# Side-chain replacements in an antibody Fv directed at Q58428

A loop histidine, flanked by a lysine and a glycine, marked the site on the target, the protein with UniProt accession Q58428. No binding measurements entered this work; all structures and outcomes were predicted.

Target sequence: SGGKDINYIEVNYEIKKGSLFPPGFVDCNENISYNDEVVLIKDDTFLGIGRALMSGFEMKKAKHGALVNIRNVKS

Starting Fv: VH: QITLKESGPTLVKPTQTLTLTCSFSGFSLTTSGMGVGWIRQPPGKALEWLALIDWDDDKYHTTSLKTRLTISKDTSKNQVVLTMTNMDPVDTATYYCAREYYDFWSGPYYFDYWGQGTTVTVSS VL: ELVLTQPPSVSAAPGQKVTISCSGSSSNIGNNYVSWYQQLPGTAPKLLIYENNKRPSGIPDRFSGSKSGTSATLGITGLQTGDEADYYCGTWDSYLSVYVFGGGTELTVL

Backbone model:
Amino acid sequence: SGGKDINYIEVNYEIKKGSLFPPGFVDCNENISYNDEVVLIKDDTFLGIGRALMSGFEMKKAKHGALVNIRNVKS
Amino acid sequence: QITLKESGPTLVKPTQTLTLTCSFSGFSLTTSGMGVGWIRQPPGKALEWLALIDWDDDKYHTTSLKTRLTISKDTSKNQVVLTMTNMDPVDTATYYCAREYYDFWSGPYYFDYWGQGTTVTVSS
Amino acid sequence: ELVLTQPPSVSAAPGQKVTISCSGSSSNIGNNYVSWYQQLPGTAPKLLIYENNKRPSGIPDRFSGSKSGTSATLGITGLQTGDEADYYCGTWDSYLSVYVFGGGTELTVL
């Protein structure tokens, strides 16, 4: 797939398996849908893979609750 | 010492609008991570979460009642107000306000302090 | 609508152990912290367990919480008649953007 159509989520910290909460979120592809596979990045570096717990549009405004189930972290 | 107390009418007629006030002390809604929520409990039935307002003035409402609920705050008075339109006898319940504490970095939130509740009866 | 499912009632003799389950989904229990609330007859609910398994000050260690997958469990050992109450699980649901309580479990100590 092309770079702009990737289901990316930009984060501000080095992630671990578990849940991404709003303070760690920076930006994302707003077209992500609930339950999509997503790639987590920081400073254009791939960090891991997760599953969306809401749409990308909702992620951009969420203040409560986990945004992503982080399933795999690059070692 | 953290306390919350509900106030408002105890009897309303069907179709009327209910306005409840939560007055609290010992914390401020200007503090990051603080919120106040409303929960009701019909006689003999389960707890039902209704609405929440946080320090950043973000508001959340239970889906089934979203069009009937309005929640607001006055941070200078340490008050949160819930308004519920078009009351019906099935809305008879004890209404609680409770503090939600939210840890931004780890993500936990829970209702750690509750008011005593106020019973609202909806009847002709 | 009950997003979180609990048994309606449980019972056991004084001194015994019970567990109360709470079943949900990945958007709630699976990825968000679970709390448990105790409601003694005629009183407001009280926080019993937070962050899945932590106890507030004043809650004895015979109350415990755990979570596996999309299910959470409250454990109570050394049952006392004063434990007769309704117990509710609660958590945030990320997909629905609401807080949800379970339907409650009535504990009877016989």
């Amino acid at each position: 797939s092309g770079g702009k159509d990737i289901n990316y989520i930009e984060v501000n910290y080095e992630i671990k398996k578990g849940s991404l909460f709003p303070p760690g979120f920076v930006d994302c592809n707003e077209n992500i849908s609930y339950n999509d596979e997503v790639v987590l990045i920081k400073d254009d570096t791939f960090l891991g893979i997760g599953r969306a717990l809401m749409s990308g549009f909702e992620m951009k405004k969420a203040k409560h609750g986990a945004l992503v189930n982080i399933r795999n972290v690059k070692s | 010492q953290i306390t919350l107390k509900e106030s408002g009418p105890t009897l309303v007629k069907p179709t009327q609008t209910l306005t409840l006030t939560c007055s609290f002390s010992g914390f401020s809604l200007t503090t990051s991570g603080m919120g106040v929520g409303w929960i009701r409990q019909p006689p003999g039935k389960a707890l039902e979460w209704l609405a929440l307002i946080d320090w950043d003035d973000d508001k959340y409402h239970t889906t089934s009642l979203k069009t009937r609920l309005t929640i607001s705050k006055d941070t200078s008075k340490n008050q949160v107000v819930l308004t519920m339109t078009n009351m019906d006898p099935v809305d008879t319940a004890t209404y609680y306000c409770a503090r939600e504490y939210y840890d931004f970095w780890s993500g936990p939130y829970y209702f750690d302090y509750w008011g005593q509740g106020t019973t609202v009866t909806v009847s002709s | 609508e009950l997003v979180l499912t609990q048994p309606p009632s449980v019972s056991a003799a004084p001194g015994q152990k019970v567990t109360i389950s709470c079943s949900g989904s990945s958007s709630n229990i699976g990825n968000n912290y679970v709390s448990w609330y105790q409601q003694l007859p005629g009183t407001a609910p009280k926080l019993l367990i937070y962050e899945n398994n932590k106890r507030p000050s004043g809650i004895p260690d015979r109350f415990s919480g755990s979570k596996s997958g999309t299910s959470a469990t409250l454990g109570i050992t050394g049952l006392q008649t004063g434990d007769e109450a309704d117990y509710y699980c609660g958590t945030w649901d990320s997909y629905l953007s609401v807080y949800v309580f379970g339907g409650g479990t009535e504990l009877t100590v016989l």

HC and LC denote the binder's heavy and light chains, each numbered sequentially. Initially, HC D54, Y60 and Y109 and LC W92 surrounded that histidine, target H64, while HC D56 formed a salt bridge with target K63.

## Variant 1: HC D54->Y; LC S97->R, V98->A

These replacements were predicted to destabilize the complex severely. HC D54 in CDR-H2 had rested against target H64, whereas the two CDR-L3 residues had made no lasting contact. The variant could not be placed reliably on the target, leaving the cause unresolved.

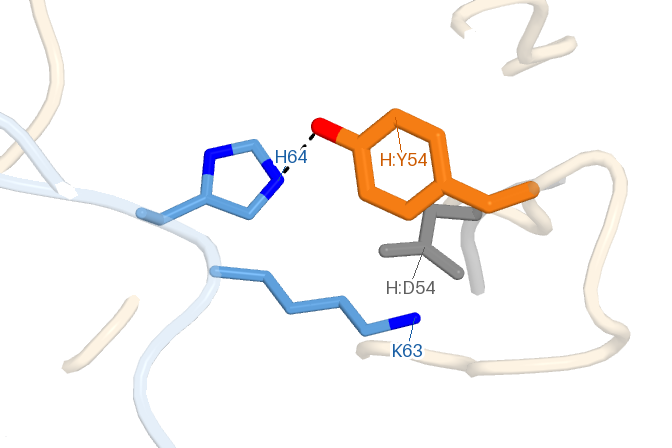
HC D54->Y near target K63 and H64, with the old side chain gray, the new one orange and target residues blue. The close-ups each come from a single predicted structure, whose polar contacts are dashed; only those that persist from model to model count as bonds in the text.

## Variant 2: HC Y109->D

With this CDR-H3 replacement, modelled binding dropped sharply. The tyrosine had lain against target H64 and G65; aspartate touched only H64, to which it hydrogen-bonded. HC D54 also gained a hydrogen bond to that histidine, but HC Y60 lost its own, and LC Y33 left target F21. In this background, the new polar contacts apparently could not compensate for the lost packing.

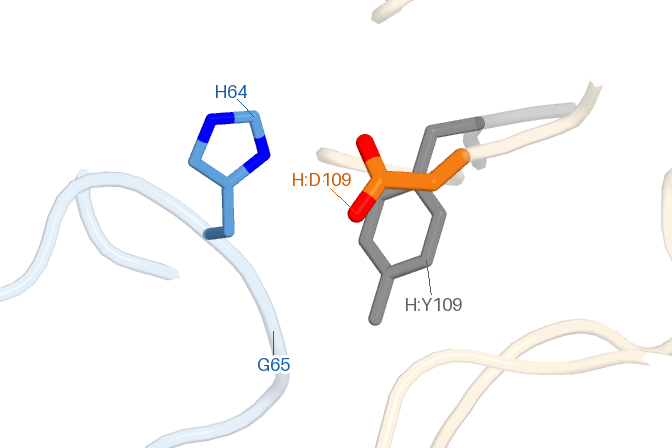
HC Y109->D beside target H64 and G65.

## Variant 3: HC Y110->A, Y113->I; LC L96->K

Predicted binding was greatly impaired. None of these CDR-H3 and CDR-L3 residues had engaged the target consistently, and no dependable binding geometry emerged, so contacts offered no explanation.

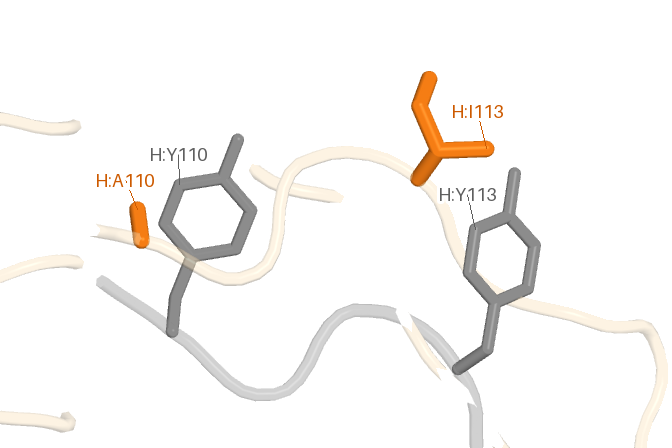
HC Y110->A and Y113->I, with no target residue near enough to draw.

## Variant 4: HC W105->Y; LC V98->G

This variant was expected to grip the target far less well. HC W105 in CDR-H3 had packed against target P23, whereas the smaller tyrosine only grazed target N12, Y13, F21 and P23. Hydrogen bonds around target K63 and H64 also rearranged. LC position 98 stayed out of contact, but glycine can loosen a loop, so either replacement could have been responsible.

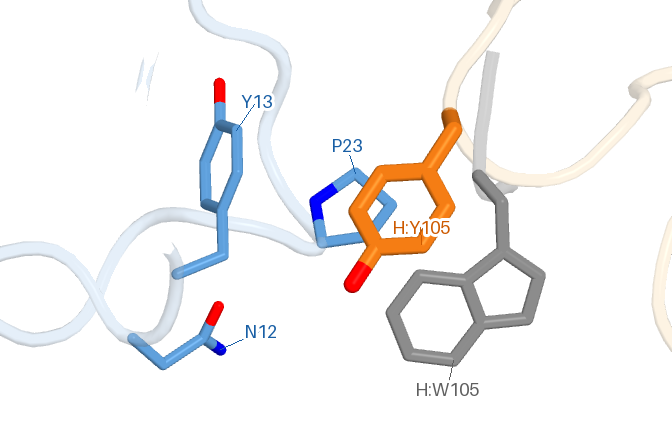
HC W105->Y near target N12, Y13 and P23.

## Variant 5: HC P108->S, Y113->I; LC L96->K, S97->R

Together, these replacements stabilized the modelled complex, and all four entered the parent sequence, the best design so far. In CDR-L3, LC R97 formed a salt bridge with target E58, where the short serine had found no partner. The other three positions remained off the target. HC D54 traded packing on target H64 for a salt bridge with K63, and HC W105 lost its contact with target P23. The added charge pairs plausibly helped, although no replacement was isolated.

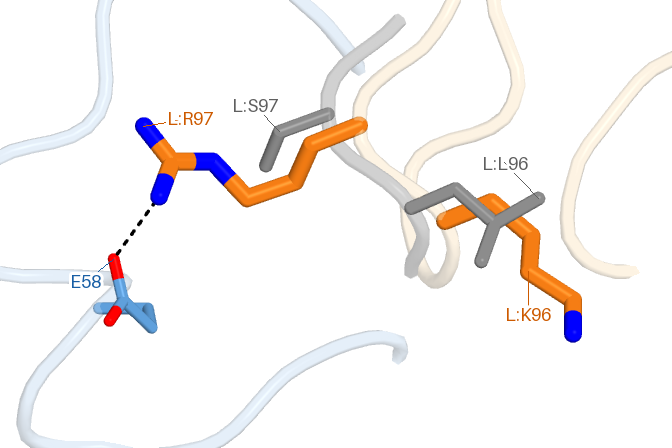
LC S97->R and L96->K, shown with target E58.

## Variant 6: HC E100->Q, G107->W; LC Y33->R

Computed binding fell slightly, and the parent sequence was kept. In CDR-H3, HC W107 covered target F21 and P23, where glycine had merely brushed F21. LC R33 maintained the tyrosine's contact with target F21. However, HC Q100 lacked the glutamate's hydrogen bond to target H64, and the HC D54 salt bridge disappeared. These polar losses may have outweighed the extra packing.

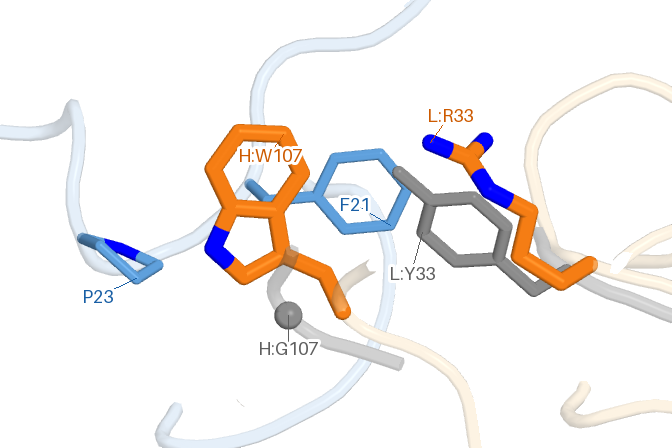
HC G107->W and LC Y33->R near target F21 and P23.

## Variant 7: HC D54->W, Y102->Q, S106->E; LC Y33->K

Predicted binding was essentially preserved, and the replacements were not adopted. HC W54 and Q102 each packed against and hydrogen-bonded to target H64, while target K63 lost its salt bridges to HC positions 54 and 58 and its contacts with HC position 102. HC E106 skimmed target F21 as serine had, and LC K33 gave up the tyrosine's packing there. Gains and losses seemed to cancel.

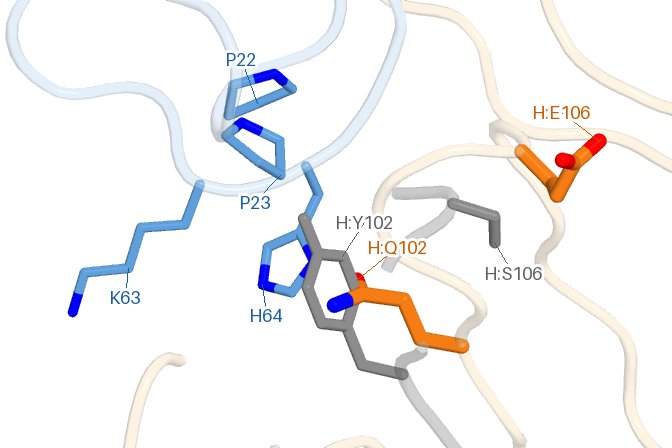
HC Y102->Q and S106->E with target P22, P23, K63 and H64.

## Variant 8: HC Y109->D, Y110->A; LC G30->Y, E51->D, V98->A

This set slightly stabilized the predicted complex and was carried forward. In CDR-L1, LC Y30 packed against target N69, which glycine had not engaged. HC F104 and W105 gained contacts with target P22 and P23, respectively, while HC D109 only brushed target H64, where tyrosine had packed. The other three replaced positions made no persistent contact. HC Y109->D, very damaging alone in variant 2, was thus tolerated here, suggesting that its effect depended on the surrounding sequence.

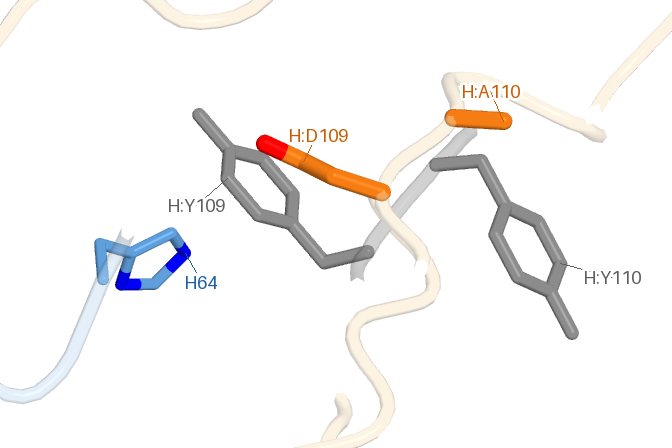
HC Y109->D and Y110->A, shown with target H64.

## Variant 9: HC S32->K; LC Y30->E

The Fv was expected to hold the target about as well as before, and the parent sequence stood. HC position 32 in CDR-H1 made no contact with either side chain. LC E30 kept little of the tyrosine's packing against target N69, suggesting that this contact was dispensable.

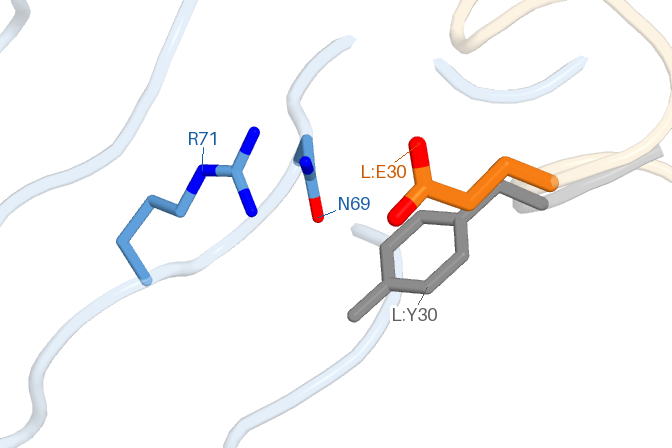
LC Y30->E near target N69 and R71.

## Variant 10: LC S27->Y, Y30->E

Modelled binding slipped slightly, and the pair was set aside. In CDR-L1, LC Y27 settled against target Y34 and L53, which serine had scarcely reached, while LC E30 again only grazed target N69. The added aromatic contact brought no net benefit, and the contacts did not clearly explain the decline.

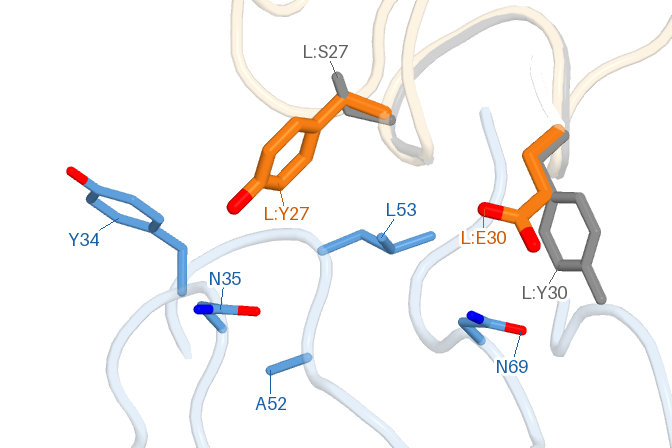
LC S27->Y and Y30->E near target Y34, L53 and N69.

## Variant 11: HC W55->H; LC Y30->E

Predicted binding was improved, and this variant became the parent sequence. Neither tryptophan nor histidine at HC position 55 in CDR-H2 steadily touched the target. LC E30 loosened the contact with target N69, and HC Y102 lost its contacts with target K63, so the interface did not account for the gain. Variants 9 and 10 shared LC Y30->E without improving, but HC W55->H was never examined alone.

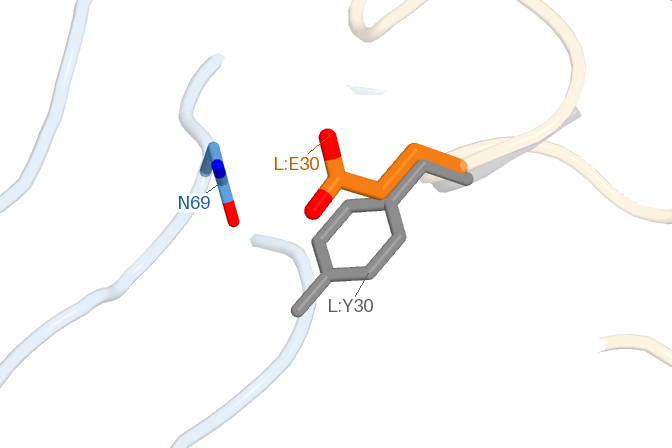
LC Y30->E beside target N69.

## Variant 12: HC H55->F

The computed grip on the target stayed about the same, and histidine was retained. Neither ring made a stable contact, which suggested that histidine's polar nitrogens were not required here.

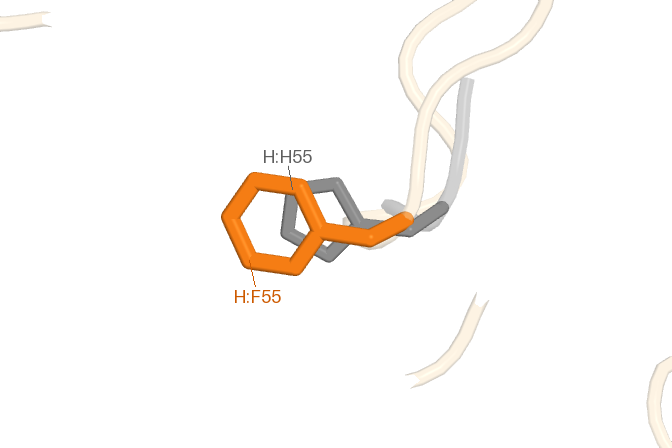
HC H55->F, with no target residue within drawing range.

## Variant 13: LC N31->L

This CDR-L1 replacement destabilized the modelled complex and was discarded. Asparagine had hydrogen-bonded to target S19 through both backbone and side chain, while packing against target S19, L53 and N69. Leucine kept the backbone bond and the packing and also reached target G18, but its nonpolar side chain could not form the second bond. That loss probably outweighed the gains, which included a salt bridge between LC E30 and target R71.

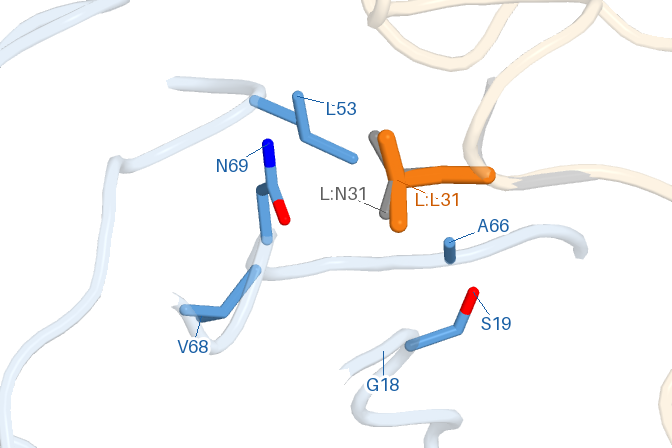
LC N31->L among target G18, S19, L53 and N69.

## Variant 14: HC H55->Y, F104->W, W105->Y

Binding held steady in the model, and the parent sequence was unchanged. HC W104 kept the phenylalanine's contacts with target P22 and P23 and extended to K63, while HC Y55 stayed off the target. Unlike in variant 4, HC Y105 still packed against target P23. The prolines appeared to accept more than one combination of aromatic rings.

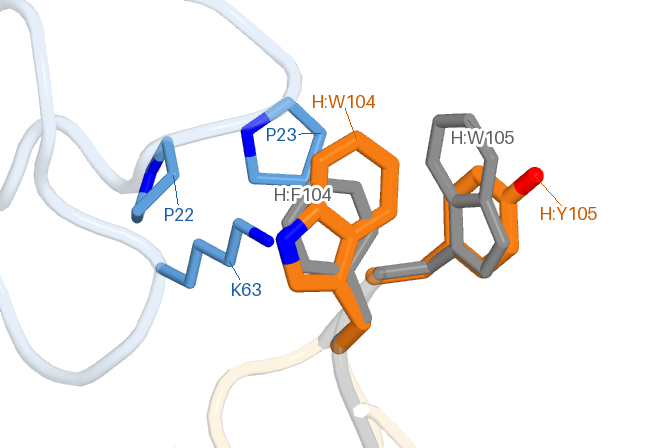
HC F104->W and W105->Y near target P22, P23 and K63.

## Final design and preferences of the site

Variant 11 was the best overall and was predicted to bind far better than the starting Fv. It carried HC W55->H, P108->S, Y109->D, Y110->A and Y113->I, with LC G30->E, E51->D, L96->K, S97->R and V98->A.

Final Fv: VH: QITLKESGPTLVKPTQTLTLTCSFSGFSLTTSGMGVGWIRQPPGKALEWLALIDHDDDKYHTTSLKTRLTISKDTSKNQVVLTMTNMDPVDTATYYCAREYYDFWSGSDAFDIWGQGTTVTVSS VL: ELVLTQPPSVSAAPGQKVTISCSGSSSNIENNYVSWYQQLPGTAPKLLIYDNNKRPSGIPDRFSGSKSGTSATLGITGLQTGDEADYYCGTWDSYKRAYVFGGGTELTVL

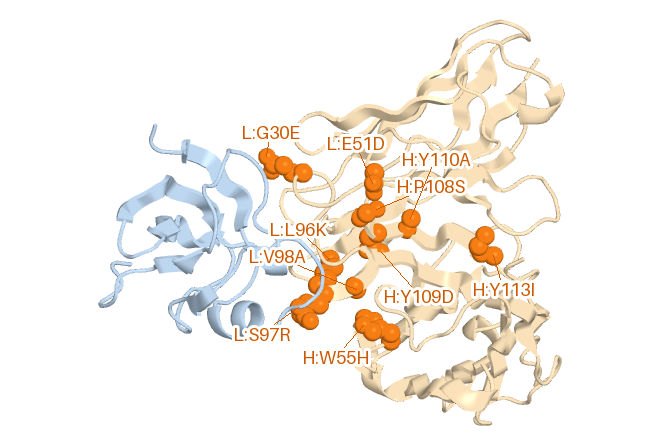
The final complex, with the target pale blue, the binder pale orange and side chains differing from the start as orange spheres.

The predictions favored enclosing target H64 with hydrogen-bond acceptors (HC E100 and D109) and aromatic rings (HC Y102 and LC W92). They also favored complementary charges, with HC D58 opposite target K63 and LC R97 opposite target E58. Aromatics at HC positions 104 and 105 covered target P22 and P23, and LC Y95 met target Y34. LC N32 and S94 hydrogen-bonded to the backbone of target A66, while the amide of LC N31 engaged target S19.

The clearest changes to avoid were exchanging that amide for a nonpolar side chain and introducing HC Y109->D alone into the starting sequence. Variants that added aromatic bulk at HC position 107 or LC position 27 gained packing without a predicted advantage.